# Designing an antibody against a UPF0033 domain-containing protein

Target, a UPF0033 domain-containing protein: MKVEVCEVGLGRYKLEILGLPCPYPTLYTIKTLEEIREGEVLEVIFDNQPSTKTIQEAVIKRGHEVLSVERLNEALWRIVIKKTSPRK

Starting antibody Fv, heavy and light chains each numbered sequentially: VH: EVQLVESGGGLVQPKGSLKLSCAASGFTFNLYSMNWVRQAPGKGLEWVARIEDLFGSGATYYADSVKDRFTISRDDSQSMLYLQMNNLKTEDTAMYYCVREGILLRGGKILEALKYWGQGTLVTVSA VL: DIQMTQSTSSLSASLGDRVTISCRASQDISNYLNWYQQKPDGTVKVLIYYASNLQSGVPSRFSGSGSGTDYSLTISNLEQEDIATYFCQQDYSDPYTFGGGTKLEIK

The predicted pose of the binder on its target:
């Protein structure tokens, strides 16, 4: 079980969420997005297949932009998210 | 942006009651554990109470000095944190801060600290 | 409860000096130790977390060290803006507890 976050470039962060069921991949994704600045990018790597849908729904609902969704291998997915403000 | 605005402080007599409020905005309130921290005039910081987030089922913790007299609570639908203070004593005179825990983004394991502090609300307990 | 002791309650130093503020826990807290700065106007911010990690936006002249029960905050090359009170705090276990604070003045 692994939950880790690190800066991987200027304004780019990587969040790894391994060995945890729903809703924890979505929870940690939202919490991390709330700590980064508008325009910054979060790369989320996780091993829970149902979270591929729930992460996307949660971040879009909060006004963020999903840049890509990718299956890395049999066990891992990656979602890249840009932090944005909701439109008004 | 994370904003925490305390209110409800004032002058109260010993054995009286007071309820503090903290209005939160700029974040998803129910995902975070919340704290009250106080500072008596000219003294250091003292942690008072903590209420856990949704995943901790709102569990509450208190400093021994306030246990059984103070009650921390939250209303997640309105993004409000509360501190009900009963049987107040002169030693409860302090600035009371609303404090949100926050994820720290440097390297490795996710860690949280008392990261976001409000401006405080003053409680004066005097005869 | 874990007691946090800052043995020095006030400290005077000159601009450009290097100062070290000590903090001792009553038991091993496994680096779950944060440092906070409180400015004279009362505002508080976290400087160092997990004993040695510098919070984003904090000048690199601040550093934290230690392990087990003994921790320290070091400020190199003191500047006027560093006038403040510094608190250590453990978040190893409930209840969270703060040290008594070290007030830094510049002479």
């Amino acid at each position: 079980m692994k939950v880790e976050v690190c800066e991987v470039g200027l304004g780019r962060y990587k969040l790894e969420i391994l060995g945890l069921p729903c809703p924890y991949p979505t929870l940690y994704t939202i919490k991390t997005l709330e700590e980064i600045r508008e325009g910054e990018v979060l790369e989320v790597i996780f091993d829970n297949q149902p979270s591929t849908k729930t992460i996307q729904e949660a971040v879009i609902k909060r006004g963020h932009e999903v840049l890509s969704v990718e299956r890395l291998n049999e066990a891992l997915w990656r979602i890249v998210i840009k932090k944005t403000s909701p439109r008004k | 942006e994370v904003q925490l605005v305390e209110s409800g402080g004032g002058l109260v007599q010993p054995k009286g009651s007071l309820k503090l409020s903290c209005a939160a905005s700029g974040f998803t309130f129910n995902l975070y554990s919340m704290n009250w921290v106080r500072q008596a005039p000219g003294k250091g910081l003292e942690w008072v109470a903590r209420i856990e987030d949704l995943f901790g089922s709102g569990a509450t913790y208190y400093a021994d000095s306030v246990k059984d007299r103070f009650t921390i609570s939250r209303d997640d639908s309105q993004s409000m944190l509360y501190l009900q203070m009963n049987n107040l004593k002169t030693e409860d005179t302090a600035m009371y801060y609303c404090v949100r825990e926050g994820i720290l983004l440097r390297g490795g394991k996710i860690l949280e600290a008392l990261k976001y502090w409000g401006q405080g609300t003053l409680v004066t307990v005097s005869a | 409860d874990i007691q946090m002791t800052q043995s020095t309650s006030s400290l005077s130093a000159s601009l450009g000096d290097r100062v070290t503020i000590s903090c001792r826990a009553s038991q091993d807290i496994s680096n779950y130790l944060n440092w906070y700065q409180q400015k004279p106007d009362g505002t508080v911010k976290v400087l160092i977390y997990y004993a040695s990690n510098l919070q984003s936006g904090v000048p690199s002249r601040f550093s934290g060290s230690g392990s087990g029960t003994d921790y320290s905050l070091t400020i190199s090359n003191l500047e006027q803006e560093d006038i403040a009170t510094y608190f250590c705090q453990q978040d190893y276990s409930d209840p969270y507890t703060f040290g008594g604070g070290t007030k830094l003045e510049i002479k």

All structures and binding outcomes here are computer predictions, not measurements.

## Trial 1: arginine in place of heavy Tyr32

How does arginine in place of heavy Tyr32, in CDR-H1, affect recognition of the target?

Prediction: Recognition improves.

The tyrosine rests against Lys31 and Glu34 on a target helix and hydrogen-bonds to Glu34. Arginine forms salt bridges with both Glu34 and Glu35 and hydrogen-bonds to the backbone of Lys31. A long, positive side chain appears to suit this acidic pair. Heavy Phe55 also gains contact with target Tyr28, and heavy Ile103 with Glu35. This becomes the best design so far.

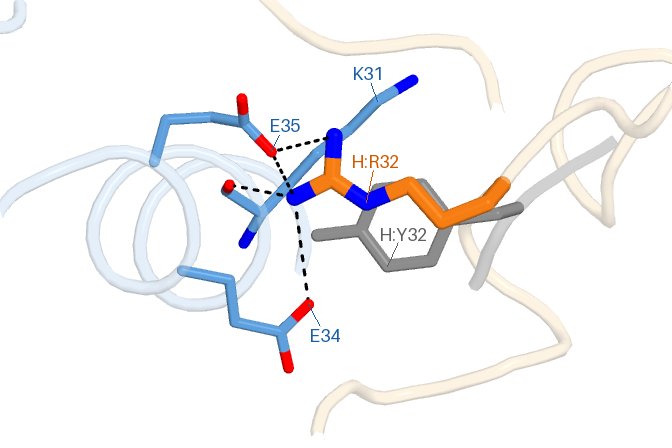
Arginine in place of heavy Tyr32, with the old side chain gray, the new one orange, and target Lys31, Glu34 and Glu35 blue. The close-ups each come from a single predicted structure, whose polar contacts are dashed; the text follows the consensus of the predictions, so the two can differ.

## Trial 2: arginine in place of heavy Gly102, glutamate in place of heavy Tyr116

Will arginine in place of heavy Gly102, with glutamate in place of heavy Tyr116, let the binder engage the target more strongly?

Prediction: No, much less strongly.

Both original CDR-H3 residues only graze target Glu35, and the variant cannot be placed reliably on the target. Arginine may crowd the loop, or glutamate may repel Glu35, but the effects cannot be separated. Neither substitution is kept.

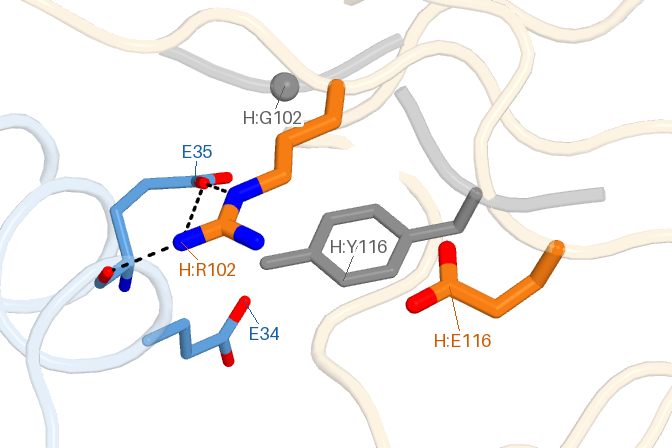
Arginine in place of heavy Gly102 and glutamate in place of heavy Tyr116, with target Glu34 and Glu35.

## Trial 3: glutamate in place of heavy Phe27

With glutamate in place of heavy Phe27, does the variant bind less or more avidly than the best design so far?

Prediction: Less avidly.

This CDR-H1 phenylalanine hardly contacts target Glu34. Glutamate makes a salt bridge with target Arg62, and heavy Arg100 gains one with Glu34. However, heavy Thr28 loses its backbone hydrogen bond to Glu34, and heavy Arg32 no longer packs against Glu35. The new charge pairs seem not to repay the disturbance to CDR-H1, so phenylalanine stays.

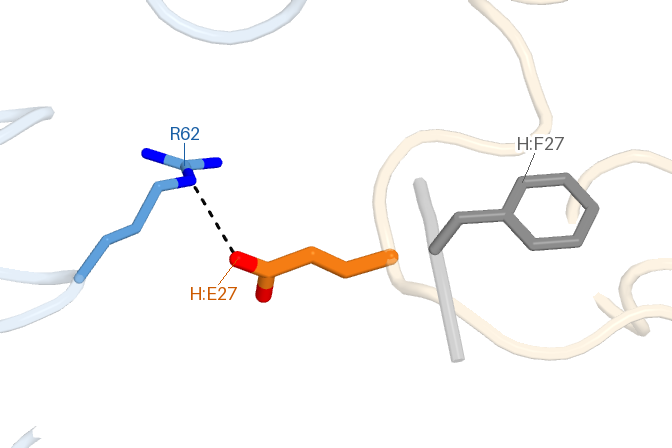
Glutamate in place of heavy Phe27, with target Arg62 and the old binder laid onto the new pose.

## Trial 4: threonine in place of heavy Arg32

Does threonine in place of heavy Arg32 help or harm binding?

Prediction: It harms binding.

Short, neutral threonine only brushes target Lys31 and Glu34, giving up arginine's salt bridges and its hydrogen bond to the target backbone. Heavy Arg100 picks up a salt bridge to Glu34, but heavy Phe55 loses target Tyr28. Since arginine outperforms both tyrosine and threonine, this position probably needs reach and positive charge together. Arginine is retained.

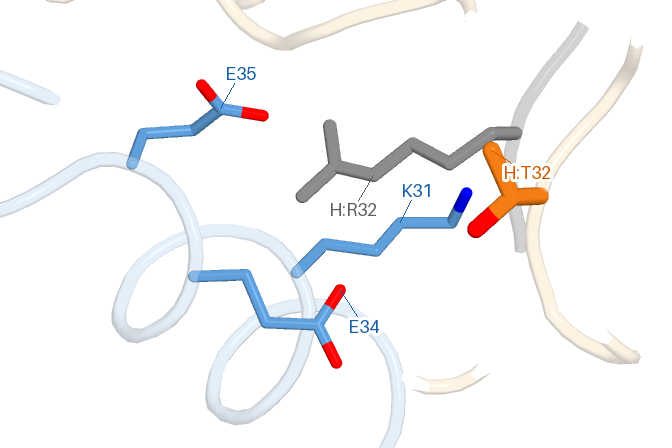
Threonine in place of heavy Arg32, with target Lys31, Glu34 and Glu35.

## Trial 5: valine in place of heavy Asp53

True or false: would valine in place of heavy Asp53 boost predicted affinity?

Prediction: False; expected affinity falls sharply.

This CDR-H2 aspartate forms a salt bridge with target Lys31. Valine offers neither charge nor a side-chain hydrogen bond, and no dependable binding arrangement emerges. Taking a partner away from the lysine is the likely cost. Aspartate stays.

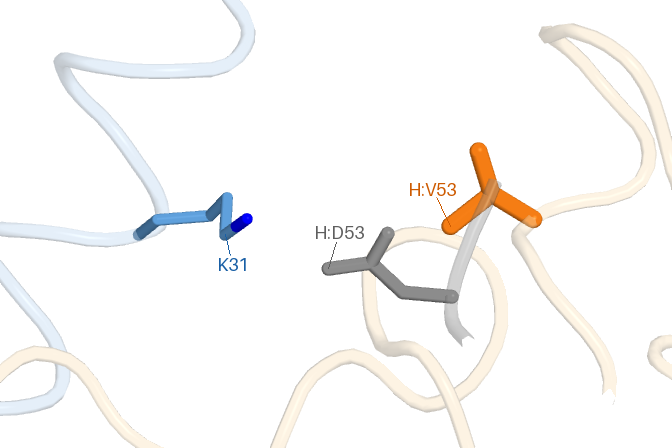
Valine in place of heavy Asp53, with target Lys31.

## Trial 6: phenylalanine in place of heavy Leu104, leucine in place of heavy Ile110

What happens to recognition with phenylalanine in place of heavy Leu104 and leucine in place of heavy Ile110?

Prediction: Recognition suffers.

These CDR-H3 residues face a target strand, where Leu104 skims Val5 and Ile110 lies against Val3, Glu4 and Val5. Neither replacement holds a consistent contact. Both are hydrophobic like the originals, so shape is the likelier problem, though this trial cannot say at which position. The pair is dropped.

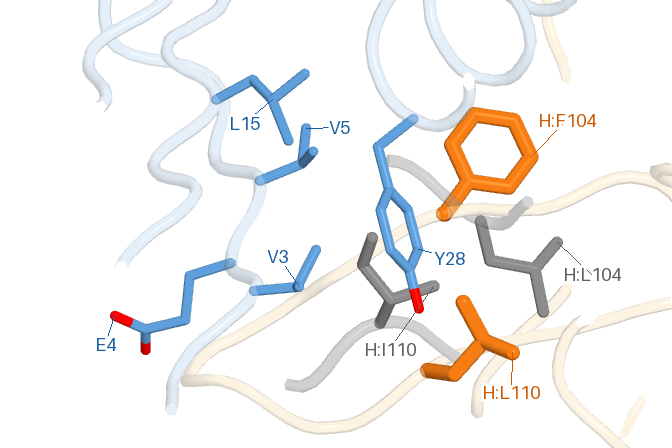
Phenylalanine in place of heavy Leu104 and leucine in place of heavy Ile110, with target Val3, Glu4, Val5, Leu15 and Tyr28.

## Trial 7: tyrosine in place of heavy Phe27, valine in place of heavy Leu31

Will tyrosine in place of heavy Phe27, with valine in place of heavy Leu31, strengthen engagement?

Prediction: No, it weakens greatly.

Heavy Leu31 covers target Leu27 and Ile30, while heavy Phe27 makes only glancing contact with Glu34. The variant's position on the target is uncertain. Valine may be too short for the hydrophobic patch, or tyrosine's hydroxyl may unsettle CDR-H1. Neither is carried forward.

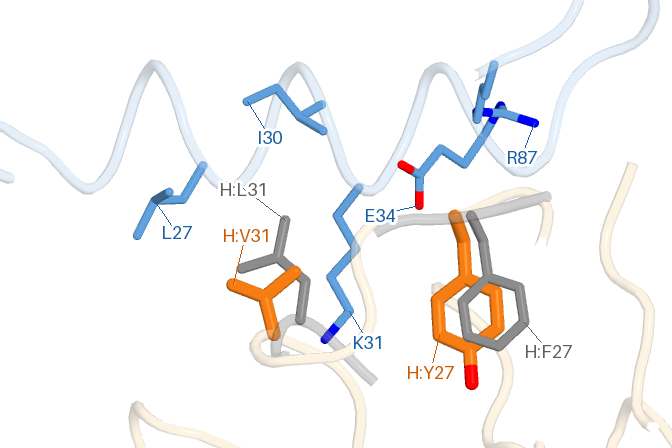
Tyrosine in place of heavy Phe27 and valine in place of heavy Leu31, laid onto the earlier design's pose, with target Leu27, Ile30, Lys31 and Glu34.

## Trial 8: histidine in place of heavy Ile103, asparagine in place of heavy Leu105

With histidine in place of heavy Ile103 and asparagine in place of heavy Leu105, is binding less or more avid?

Prediction: Less avid.

Ile103 sits against target Lys31 and Glu35, and its backbone hydrogen-bonds to Glu35. Leu105 nestles against target Tyr13, Glu35 and Ile36. With both made more polar, the variant has no trustworthy placement. This suggests that the surface between helix and strands prefers nonpolar partners, though neither substitution is isolated. Both are discarded.

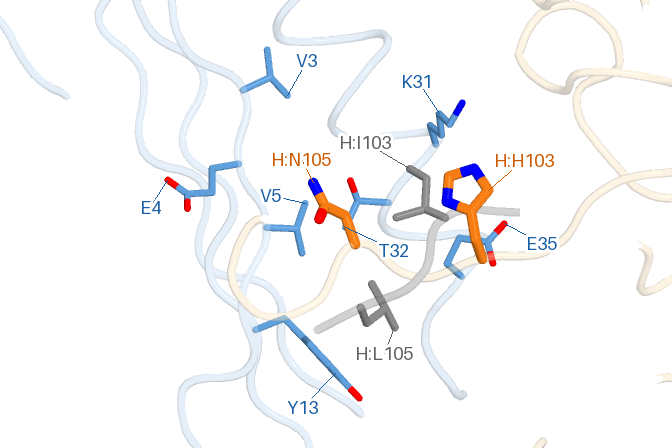
Histidine in place of heavy Ile103 and asparagine in place of heavy Leu105, with target Val5, Tyr13, Lys31, Thr32 and Glu35.

## Trial 9: leucine in place of heavy Ile110

Does leucine in place of heavy Ile110, on its own, help or harm binding?

Prediction: It helps.

Isoleucine lies along target Val3, Glu4 and Val5. Leucine, which branches farther from the backbone, touches Val3 and Tyr28, spanning strand and helix. Heavy Ile103 gains contact with target Thr32, and heavy Arg106 a salt bridge with Glu7, suggesting a better-seated loop. Trial 6's setback therefore probably comes from Phe104, alone or in combination. Leu110 joins Arg32 in the best design so far.

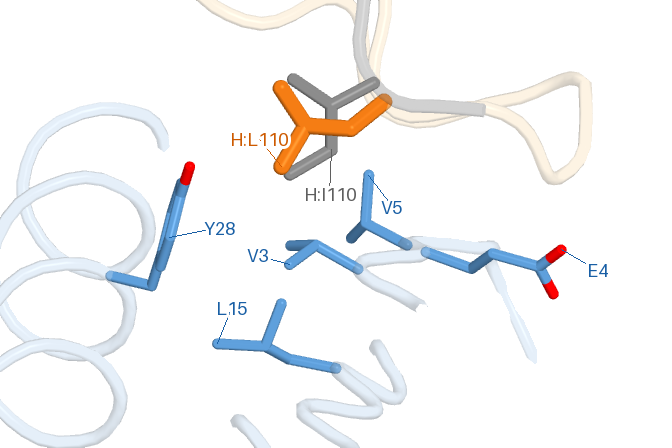
Leucine in place of heavy Ile110, with target Val3, Glu4, Val5, Leu15 and Tyr28.

## Trial 10: leucine in place of heavy Phe55

True or false: would leucine in place of heavy Phe55 raise predicted affinity?

Prediction: False; expected affinity goes down.

At this CDR-H2 position, both side chains touch target Tyr24, Leu27 and Tyr28, so the contacts alone do not explain the loss. A broad, flat ring may cover this aromatic patch better. Phenylalanine stays.

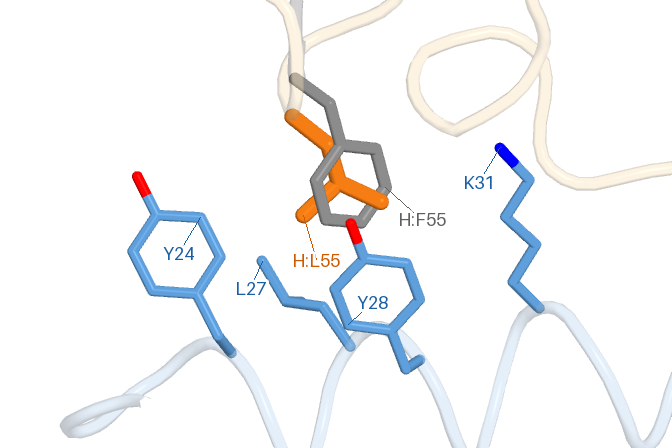
Leucine in place of heavy Phe55, with target Tyr24, Leu27, Tyr28 and Lys31.

## Trial 11: asparagine in place of heavy Asp53, lysine in place of heavy Arg100

How is recognition affected by asparagine in place of heavy Asp53 together with lysine in place of heavy Arg100?

Prediction: Recognition suffers badly.

In CDR-H3, lysine preserves arginine's salt bridge with target Glu35. Neutral asparagine loses aspartate's bridge to target Lys31 and scarcely meets it. Heavy Leu31 also loses its backbone hydrogen bond to that lysine, and nearby packing shifts. Given trial 5, the missing negative charge is the main suspect, although Lys100 may contribute. Neither substitution is kept.

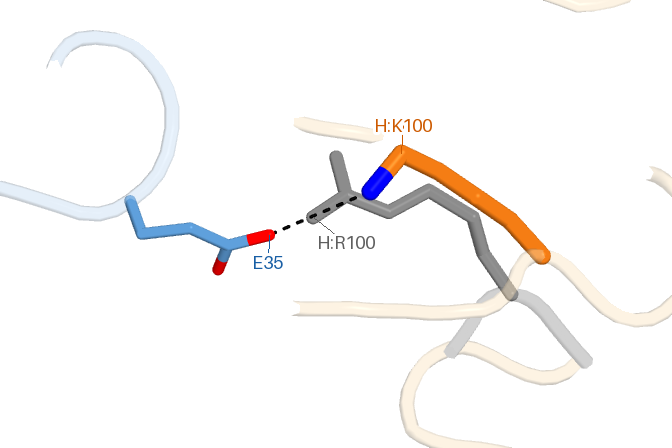
Lysine in place of heavy Arg100, with target Glu35.

## Trial 12: tyrosine in place of heavy Phe55

Will tyrosine in place of heavy Phe55 let the binder engage more strongly?

Prediction: No, less strongly.

Tyrosine keeps contact with target Leu27 but trades Tyr24 and Tyr28 for Pro23. Target Lys31 loses both its salt bridge with heavy Asp53 and its hydrogen bond with the heavy Leu31 backbone. The added hydroxyl may displace the ring and its neighbours. With leucine also falling short, the site seems to prefer a fully nonpolar ring, and phenylalanine remains.

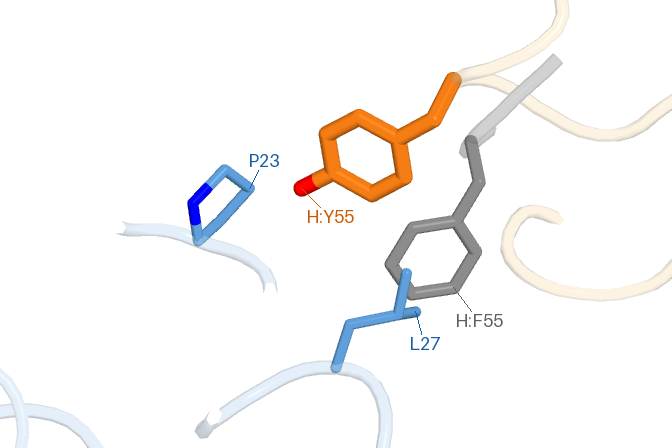
Tyrosine in place of heavy Phe55, with target Pro23 and Leu27 and the old binder laid onto the new pose.

## Trial 13: proline in place of heavy Thr28

With proline in place of heavy Thr28, does the variant bind less or more avidly than the best design so far?

Prediction: Far less avidly.

This CDR-H1 threonine hydrogen-bonds to target Glu34 through both backbone and side chain. Proline has neither a backbone NH nor a hydroxyl, and it restricts the loop's shape. Losing those bonds plausibly explains why no convincing complex appears. Threonine stays.

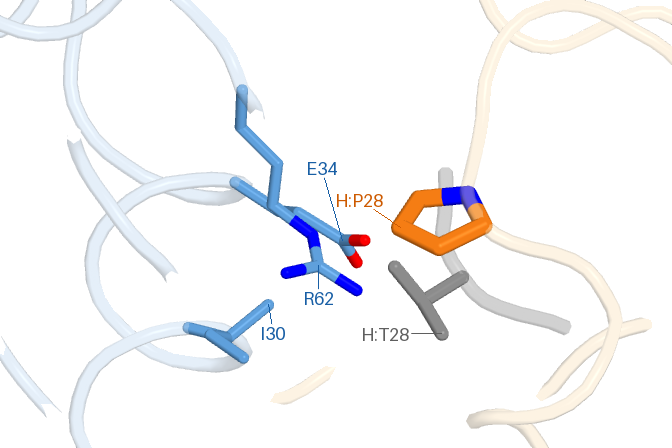
Proline in place of heavy Thr28, with target Ile30, Glu34 and Arg62.

## Trial 14: methionine in place of heavy Ile103, proline in place of heavy Lys109

Does methionine in place of heavy Ile103, with proline in place of heavy Lys109, help or harm binding?

Prediction: The pair helps.

Methionine keeps isoleucine's contacts with target Lys31, Thr32 and Glu35, including the backbone hydrogen bond. Position 109 stays peripheral, with lysine grazing target Val5 and proline grazing Val3 and Glu4. Elsewhere, heavy Leu31, Leu54 and Leu105 gain packing against target Lys31, Leu27 and Val5, respectively. Flexible methionine may fit more snugly, or proline may steady CDR-H3, but the credit cannot be divided. Both enter the best design so far.

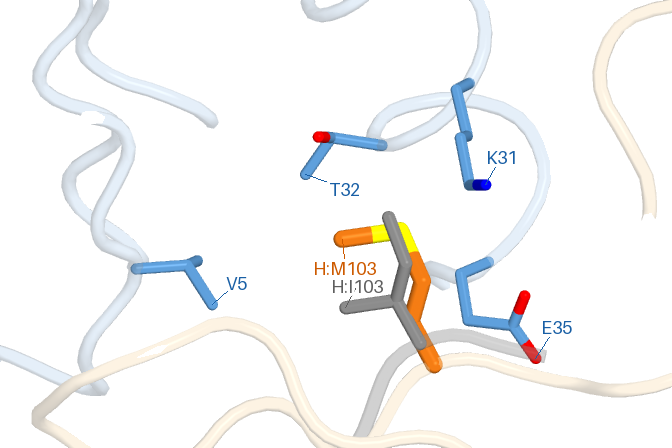
Methionine in place of heavy Ile103, with target Val5, Lys31, Thr32 and Glu35.

## Trial 15: glycine in place of light Ser56

True or false: would glycine in place of light Ser56 boost predicted affinity?

Prediction: False; expected affinity stays about level.

This CDR-L2 serine hydrogen-bonds to target Arg37, whereas glycine makes no lasting contact. The bond apparently contributes little, perhaps because water can easily replace it. Serine is retained.

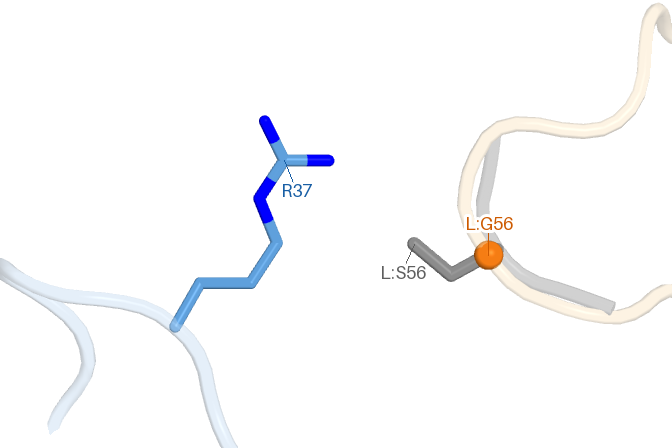
Glycine in place of light Ser56, with target Arg37.

## Trial 16: phenylalanine in place of heavy Leu105, glycine in place of heavy Arg106

What do phenylalanine in place of heavy Leu105 and glycine in place of heavy Arg106 do to recognition?

Prediction: Recognition improves.

Leucine contacts target Val5, Tyr13 and Glu35. Phenylalanine keeps these, adds Cys6, Thr32 and Ile36, and makes a backbone-to-backbone hydrogen bond with Glu7. Glycine gives up arginine's salt bridge to Glu7 and only brushes Val5, while heavy Leu110 gains a backbone hydrogen bond with target Val3. The ring may fill the space between helix and strands while glycine lets the loop settle, though neither is tested alone. Both are kept.

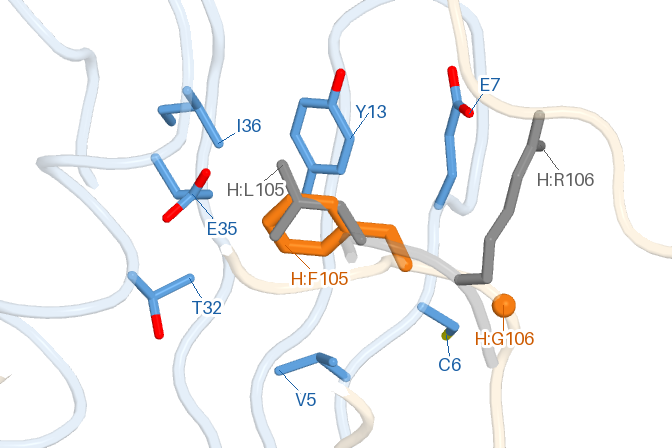
Phenylalanine in place of heavy Leu105 and glycine in place of heavy Arg106, with target Val5, Cys6, Glu7, Tyr13, Thr32, Glu35 and Ile36.

## The final design

The best design overall carries heavy Arg32, Met103, Phe105, Gly106, Pro109 and Leu110, with the light chain unchanged. It is predicted to bind far better than the starting antibody, with a confidently modelled interface.

Final sequences: VH: EVQLVESGGGLVQPKGSLKLSCAASGFTFNLRSMNWVRQAPGKGLEWVARIEDLFGSGATYYADSVKDRFTISRDDSQSMLYLQMNNLKTEDTAMYYCVREGMLFGGGPLLEALKYWGQGTLVTVSA VL: DIQMTQSTSSLSASLGDRVTISCRASQDISNYLNWYQQKPDGTVKVLIYYASNLQSGVPSRFSGSGSGTDYSLTISNLEQEDIATYFCQQDYSDPYTFGGGTKLEIK

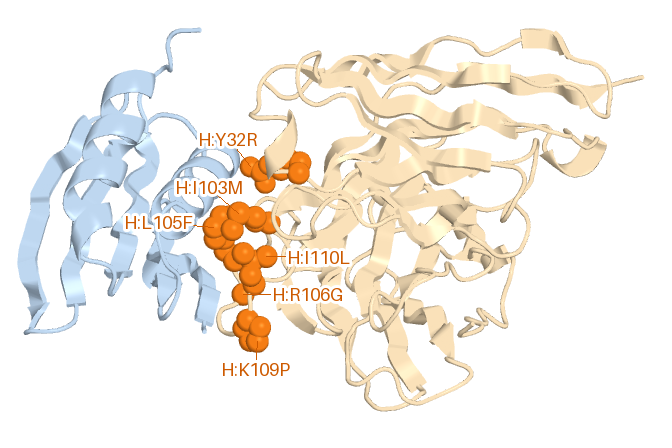
The final complex, with the target pale blue, the binder pale orange, and side chains that differ from the start as orange spheres.

## What this target wants from a binder

The predictions favor a heavy chain that matches the charges on the target helix. Target Lys31 pairs with acidic heavy Asp53 and Glu112. Target Glu34 and Glu35 suit the long, positive heavy Arg32, supported by Arg100 and Lys115 at Glu35 and by Thr28's hydrogen bonds to Glu34.

Around these charges, the predictions favor well-fitted nonpolar side chains: heavy Leu31 against target Leu27 and Ile30, and heavy Phe55 against Tyr24, Leu27 and Tyr28. In CDR-H3, Met103, Phe105 and Leu110 span helix and strands, while the loop's backbone hydrogen-bonds to target Val3, Val5 and Glu7.

The predictions argue against neutralizing heavy Asp53, shortening Arg32, putting glutamate at 27 or proline at 28, replacing Phe55 with leucine or tyrosine, or making 103 and 105 polar together. They also give no reason to chase outlying salt bridges at the expense of this central fit.